Q: The target is a helix-hairpin-helix domain-containing protein from Geobacteraceae.

Target sequence: MPQTIKELQEIKGIGRVLAKRLFDAGLDSPAKVAQAGEEGLQKIRGINPRAIATILEQAGQLAENAHEPGAAAETVRRKLTEVRDQVQGLAESTRNRLGDQLSPKCEKKLSSDLVRLVDALQRIEDRSPKKSKRSAKALDKAQRRVEGLEDASAKKVRKGLKKARRAVLKALK

Starting minibinder: SEEREYREAIERLLPRLAELFEDGENPEELGDTPEEVRQTEKNFDAYYALLKWAGSGDEADEALREAEARQ

The two are predicted to dock like this:
């Protein structure tokens, strides 16, 4: 993927497909997206009409703060993928192993912890490269907190998830 | 509060699920390899299963219907 397509993906709600369509339509930077306005975005297949105002706002902000990612940002992306895969596997194994055994209240708490951790990991992906060393350390800590839980009790799984999320949130500050 | 943080997380994850759906529907446009297609499917399934388990399945289904309509 060209770097300009990756830059467009920083706009929330713009995934790989929409970024490519924006690029192909000549809107190959956040600045150009902001300049296209509502009318320009309405012409792009797949854009949610209700999101256009938010897209334009974020494009304007990104145009003012454009920065190139470095090698440290690539390391963070790799570590993020590894931790996300670990957490997804833990969620699947925990649901399969314990889902029928848990009270509805406990199940809600456990799934909520997972949702909040997955969200925090997603937010790391969106942050400035200037904090990449802190992000990489946080991801290392998070990974350690979710390791070895494949046979753990629900209480121990929740404790690991909360500690992992706490580490990630510290880096987001 | 924990409840607000949970709700905010759901609100951020629903668009991400829709993006994974769109990626899976457009592998040729993206130029994805078969392995990249499989990874997208894995990520989609994991996000969808988690949202359903967390009690947000109806919202996830709505987000997917809206994404499909935009195809």
């Amino acid at each position: 993927m060209p770097q300009t397509i990756k830059e467009l993906q920083e706009i929330k709600g713009i995934g790989r497909v929409l970024a490519k369509r924006l690029f192909d339509a000549g809107l190959d930077s956040p600045a150009k997206v902001a300049q296209a306005g509502e009318e320009g975005l309405q012409k792009i297949r797949g854009i949610n009409p209700r999101a256009i105002a938010t897209i334009l706002e974020q494009a304007g902000q990104l145009a003012e703060n454009a920065h190139e990612p470095g090698a440290a940002a690539e390391t963070v992306r790799r570590k993020l993928t590894e931790v996300r895969d670990q957490v997804q596997g833990l969620a699947e194994s925990t649901r399969n192993r314990l889902g029928d055994q848990l009270s509805p209240k406990c199940e809600k708490k456990l799934s909520s912890d997972l949702v909040r951790l997955v969200d925090a990991l997603q937010r790391i992906e969106d942050r400035s490269p200037k904090k990449s060393k802190r992000s990489a350390k946080a991801l290392d800590k998070a990974q350690r907190r979710v390791e070895g839980l494949e046979d753990a009790s629900a209480k121990k799984v929740r404790k690991g998830l909360k500690k992992a999320r706490r580490a990630v949130l510290k880096a987001l500050k | 509060s924990e409840e607000r943080e949970y709700r905010e997380a759901i609100e951020r994850l629903l668009p991400r699920l829709a993006e994974l759906f769109e990626d899976g529907e457009n592998p040729e446009e993206l130029g994805d390899t078969p392995e990249e297609v499989r990874q997208t499917e894995k990520n989609f399934d994991a996000y969808y299963a988690l949202l359903k388990w967390a009690g947000s399945g109806d919202e996830a289904d709505e987000a997917l219907r809206e994404a499909e309509a935009r195809q």

A: All structures and outcomes discussed here are computed predictions, plausible but not confirmed by measurement.

Q: With the starting design as the reference, what does Y6K/R70E do?

A: It gives a much poorer predicted binder. In the reference, binder Y6 on helix 1 hydrogen-bonds to target K108 and rests against S112 and V115. Binder R70 on helix 3 hydrogen-bonds to the backbone of target G46. The variant cannot be placed reliably on the target, so its contacts are unknown, and either substitution could be responsible.

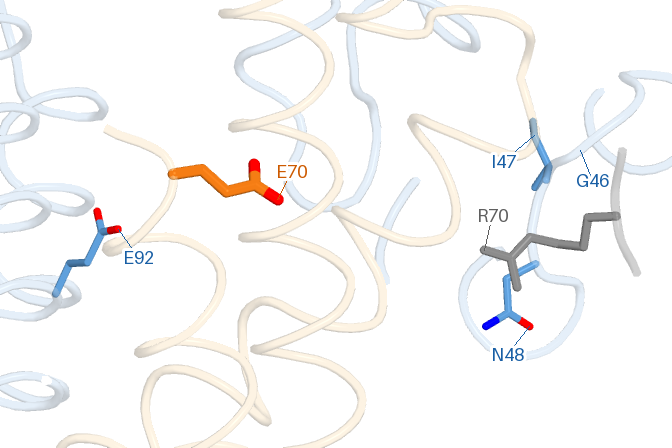
R70E overlaid on the reference pose near target G46 and N48, with the old side chain gray, the new one orange and target residues blue. These views use one predicted model apiece and draw its polar contacts as dashes; the text goes by what most predictions agree on, which may be fewer bonds.

Q: What about A9R/E29T?

A: This is a far poorer predicted binder, with no dependable placement. Binder A9 lies against target R116 and D119, while E29, in a binder loop, forms a salt bridge with target R21. Arginine may crowd the space that alanine fits, and threonine lacks the charge for that bridge.

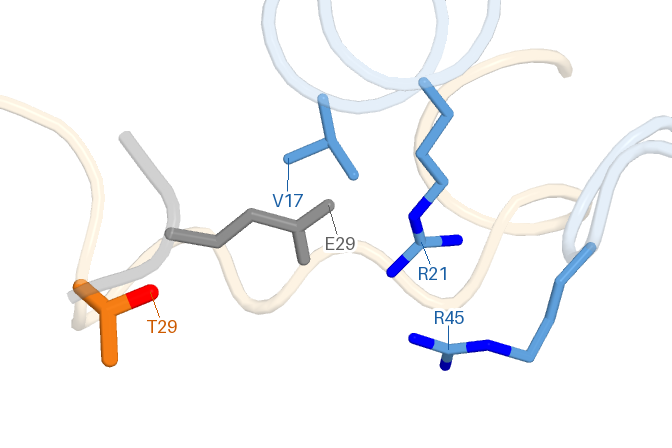
E29T overlaid on the reference pose beside target V17, R21 and R45.

Q: How does R12I/N26Q fare?

A: It comes out a much poorer predicted binder. Binder R12 pairs with target D119, despite the like charge of R123 nearby, and binder loop residue N26 hydrogen-bonds to target R21. The new contacts are uncertain, but isoleucine cannot form a salt bridge, which may contribute.

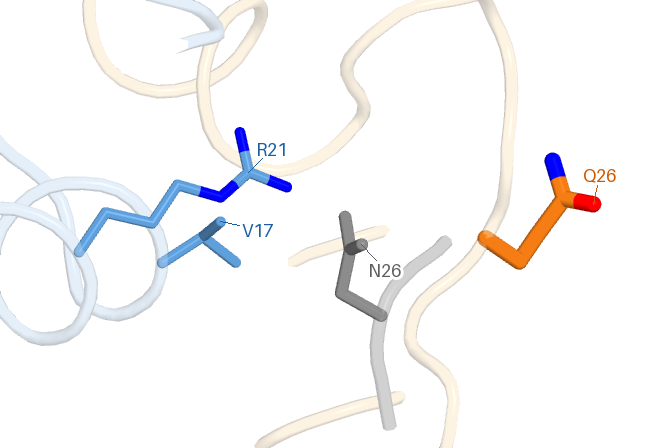
N26Q on the reference pose, with target V17 and R21.

Q: And E2K/A54L?

A: The result is a far poorer predicted binder. Binder E2 forms a salt bridge with target R116, and the backbone of binder A54, on helix 2, hydrogen-bonds to target K108. Lysine could repel the arginine and leucine could be too bulky, though no trustworthy complex emerges to show either.

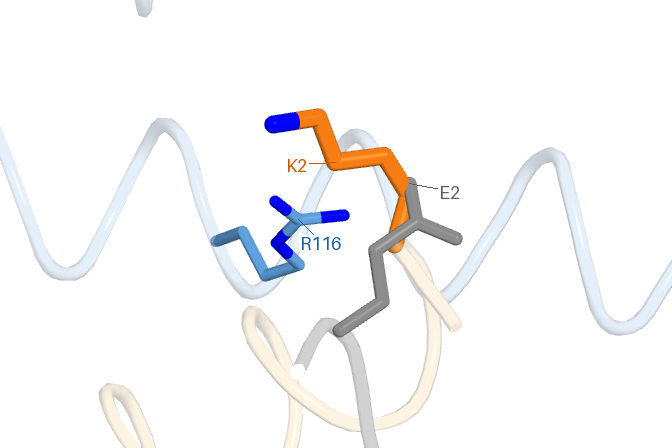
E2K on the reference pose, next to target R116.

Q: What happens with D23N/A54L?

A: It too is a much poorer predicted binder, and its position on the target is unresolved. Binder D23 touches target R16, and asparagine removes a negative charge there. A54L appears in both this variant and the previous one, which casts suspicion on it without isolating it.

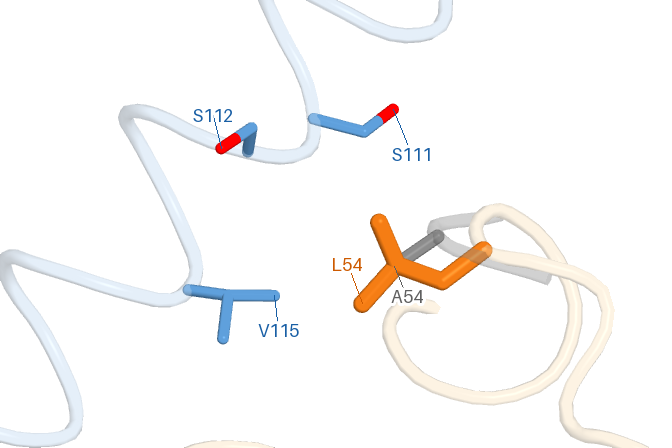
A54L with target S111, S112 and V115.

Q: What comes of R16Y/N43D?

A: A far poorer predicted binder. The binder's R16 leans on target Q122, while its N43 only grazes target D85 and Q88. Tyrosine replaces a flexible, charged side chain with a rigid ring, and aspartate brings an acid near D85. Without a credible placement, the two effects cannot be separated.

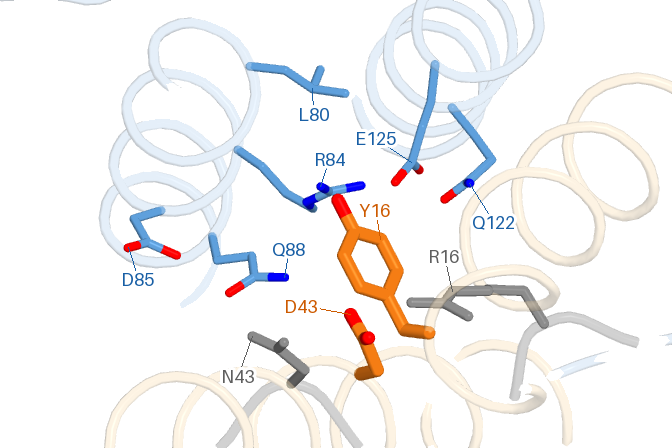
R16Y/N43D on the reference pose, near target D85, Q88, Q122 and E125.

Q: How does E2R/I10Q compare?

A: It is a much poorer predicted binder than the reference, with no settled binding position. Arginine reverses the charge that pairs binder E2 with target R116. Glutamine puts a polar group where binder I10 meets the hydrophobic target V115. Either could be costly.

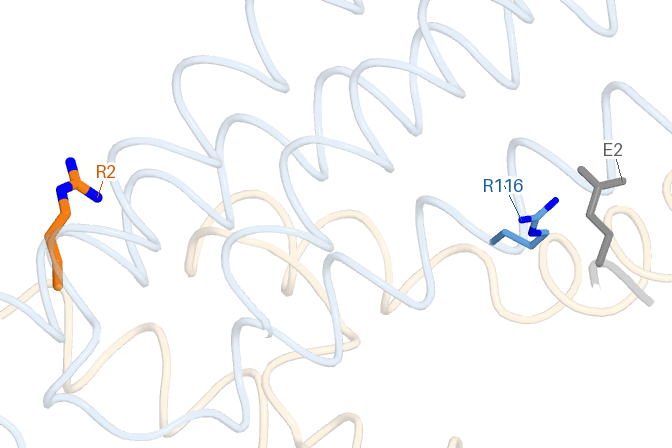
E2R on the reference pose, beside target R116.

Q: What is the effect of L50P/R70P?

A: The pair makes a far poorer predicted binder. Binder L50 nestles against target L114, V115 and V118, and binder R70 touches target G46 and N48. Both sit in helices, which proline tends to disrupt because it cannot donate a backbone hydrogen bond. The fold may therefore suffer, though the variant's complex is too uncertain to tell.

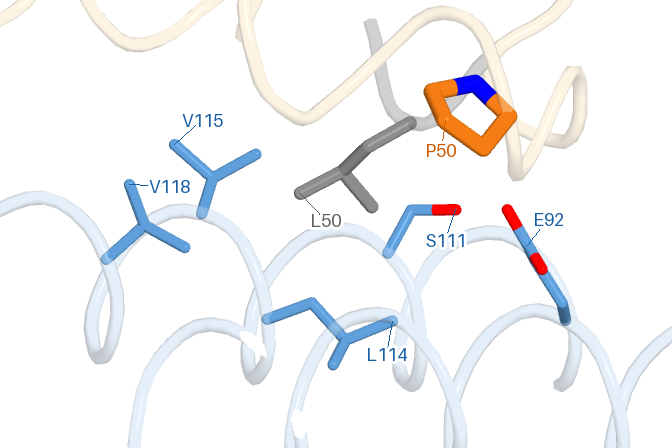
L50P among target S111, L114, V115 and V118.

Q: And R16P/L50V?

A: Again, a much poorer predicted binder, lacking a reliable fit. Proline may distort helix 1 where binder R16 meets target Q122. Valine keeps binder position 50 hydrophobic, but it is shorter and less suited to a helix, so it may cover target L114, V115 and V118 less well.

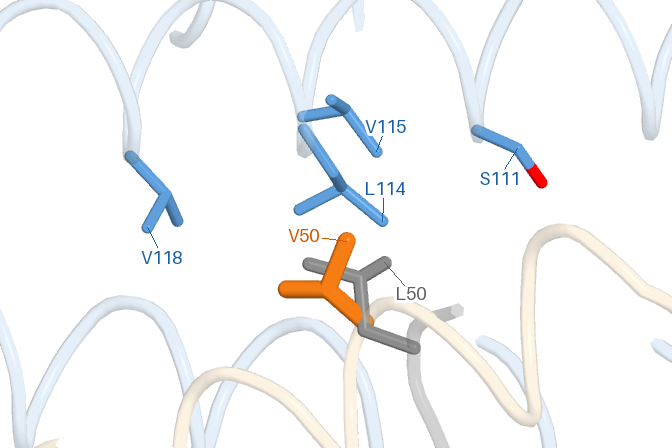
L50V with target S111, L114, V115 and V118.

Q: What does I10S/W53Q give?

A: A far poorer predicted binder. Binder W53 lies across target R95, E107, L110, S111 and L114 and hydrogen-bonds to E107, while binder I10 touches target V115. The new contacts are unknown, but two smaller, polar side chains would probably bury less hydrophobic surface.

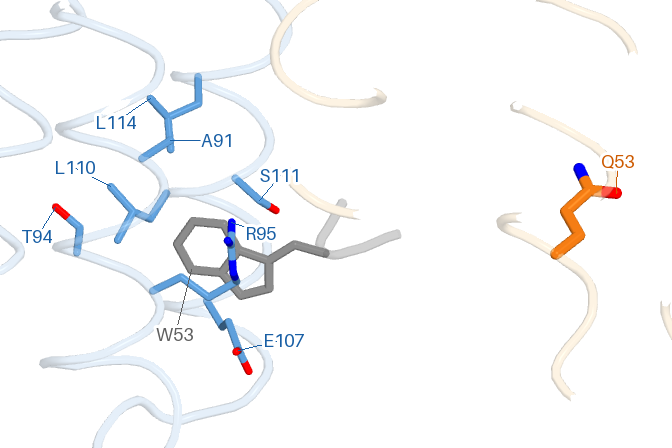
W53Q on the reference pose, amid target R95, E107, L110, S111 and L114.

Q: How about Y6L/N26L?

A: This variant is a much poorer predicted binder, with no clear docking position. Leucine side chains cannot reproduce the hydrogen bonds from binder Y6 to target K108 or from binder N26 to target R21. Whether either loss explains the outcome is unclear.

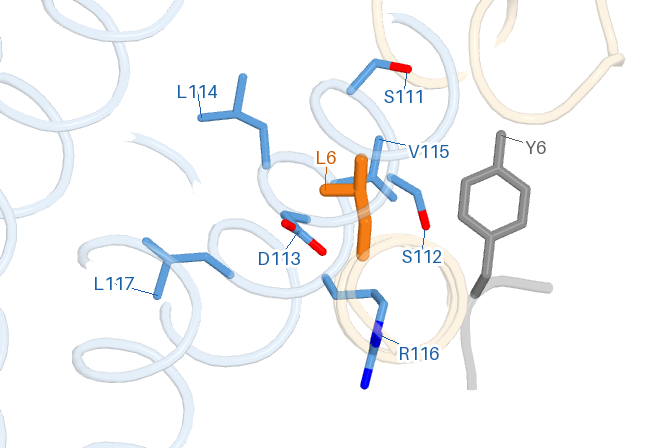
Y6L on the reference pose, near target S112, V115 and R116.

Q: What about E2L/W53Y?

A: It yields a far poorer predicted binder, and its arrangement is uncertain. Leucine lacks the charge that links binder E2 to target R116. Tyrosine keeps binder position 53 aromatic, but its smaller ring may not span the target surface that tryptophan covers. Neither can be blamed alone.

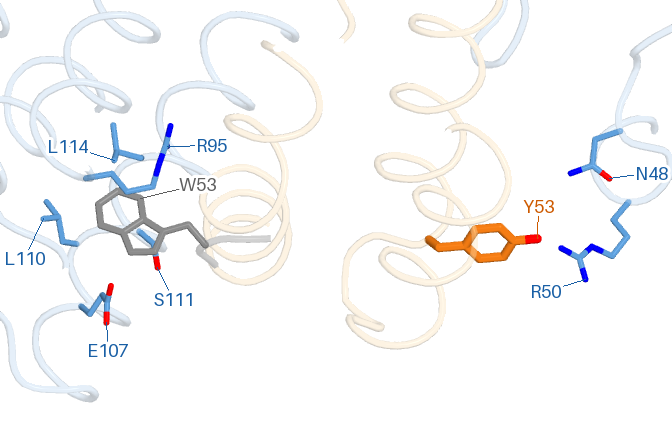
W53Y on the reference pose, with target R95, E107, L110 and L114.

Q: What happens with Y6A/Q71A?

A: It is a much better predicted binder and becomes the reference. Binder A6 sits against target S112 and R116, giving up tyrosine's hydrogen bond to K108. At the binder's tip, Q71 only brushes target R45, whereas A71 makes a backbone hydrogen bond to it.

Binder A9 gains contact with target V115, and binder R12 settles against target D119. Meanwhile, binder E2, W53 and A54 lose their polar links to target R116, E107 and K108, respectively. A small residue at position 6 may let helix 1 seat better than tyrosine, lysine or leucine does, but the credit cannot be divided between the two substitutions.

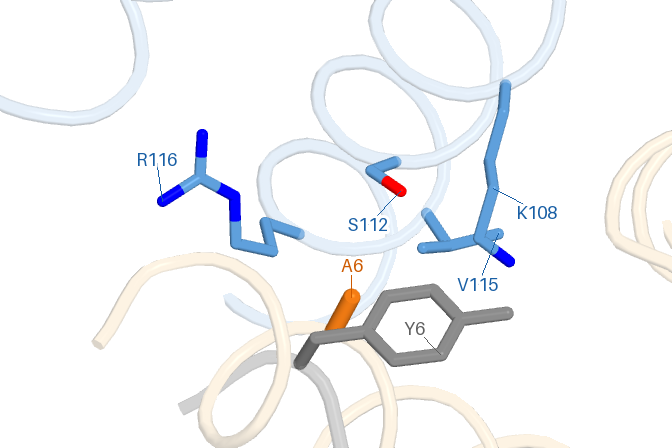
Y6A with target K108, S112, V115 and R116.

Q: How does Y47L/S56A fare against that reference?

A: It is a better predicted binder, so both substitutions carry forward into a new reference. Binder Y47 hydrogen-bonds to target R84 and Q122 and rests on V118, which L47 only skims. Binder position 56, on helix 3, has no lasting target contact before or after.

Binder E2 regains its salt bridge to target R116, and binder W53 its hydrogen bond to target E107, while binder R12 loses its packing against target D119. The local contacts do not explain the gain. A subtle repositioning, or alanine's preference for helices, might contribute.

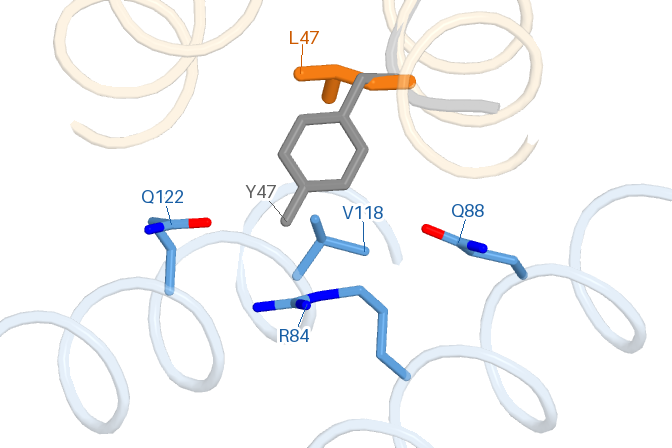
Y47L with target R84, Q88, V118 and Q122.

Q: And E2D/N43D?

A: It is a comparable predicted binder, and the reference stays. Binder E2 forms salt bridges with target R116, R158 and K162, but lies near the acidic D113. The shorter D2 keeps only the R116 bridge and avoids that like charge. Binder D43 gains a hydrogen bond to target Q88, which N43 hardly reaches, but sits close to target D85. The gains and costs may cancel.

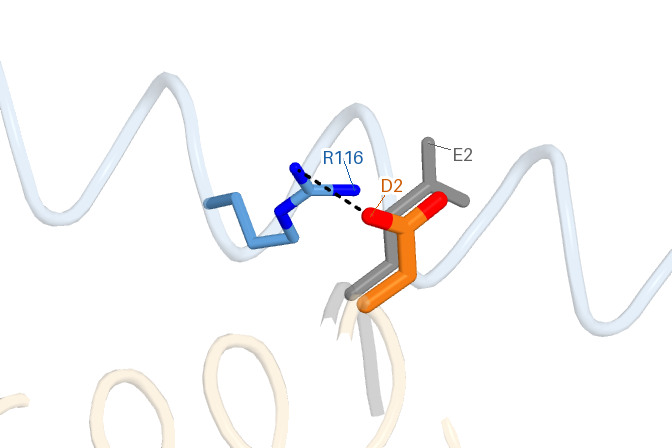
E2D beside target R116, with the reference binder overlaid on the variant's pose.

Q: Which design is best overall?

A: The one carrying Y6A/Y47L/S56A/Q71A, a much better predicted binder than the start, with a confidently modelled interface.

Its sequence: SEEREAREAIERLLPRLAELFEDGENPEELGDTPEEVRQTEKNFDALYALLKWAGAGDEADEALREAEARA

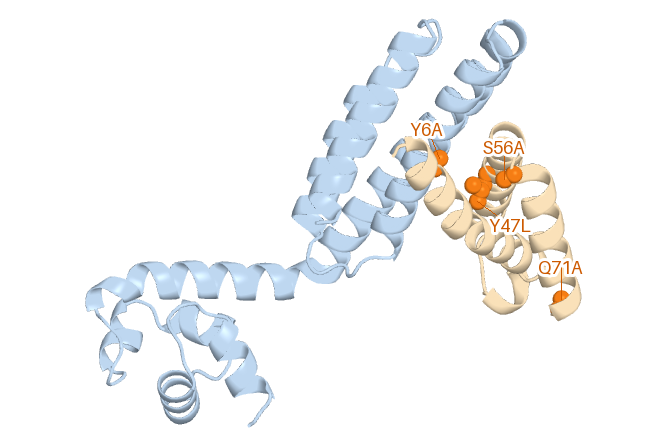
The final complex, with the target pale blue, the binder pale orange and side chains that differ from the start as orange spheres.

Q: What does this target want from a binder?

A: The predictions favor hydrophobic cover for target L110, L114, V115 and V118, supplied by binder L13, L50 and W53, with small residues at binder positions 6 and 9 facing the same target helix. Complementary charges surround that patch. Binder acids at 2 and 5 meet target R116 and nearby basic residues, while binder R12, R16 and K42 pair with target D119, E125 and D85, respectively. Binder position 47 does not appear to need tyrosine's hydrogen bonds.

On the binder, the predictions disfavor losing the acid at 2, bulk at 6, 9 or 54, polar residues at 10, smaller side chains at 50 or 53, and proline within helices. Because the substitutions all come in pairs, each of these preferences remains an inference.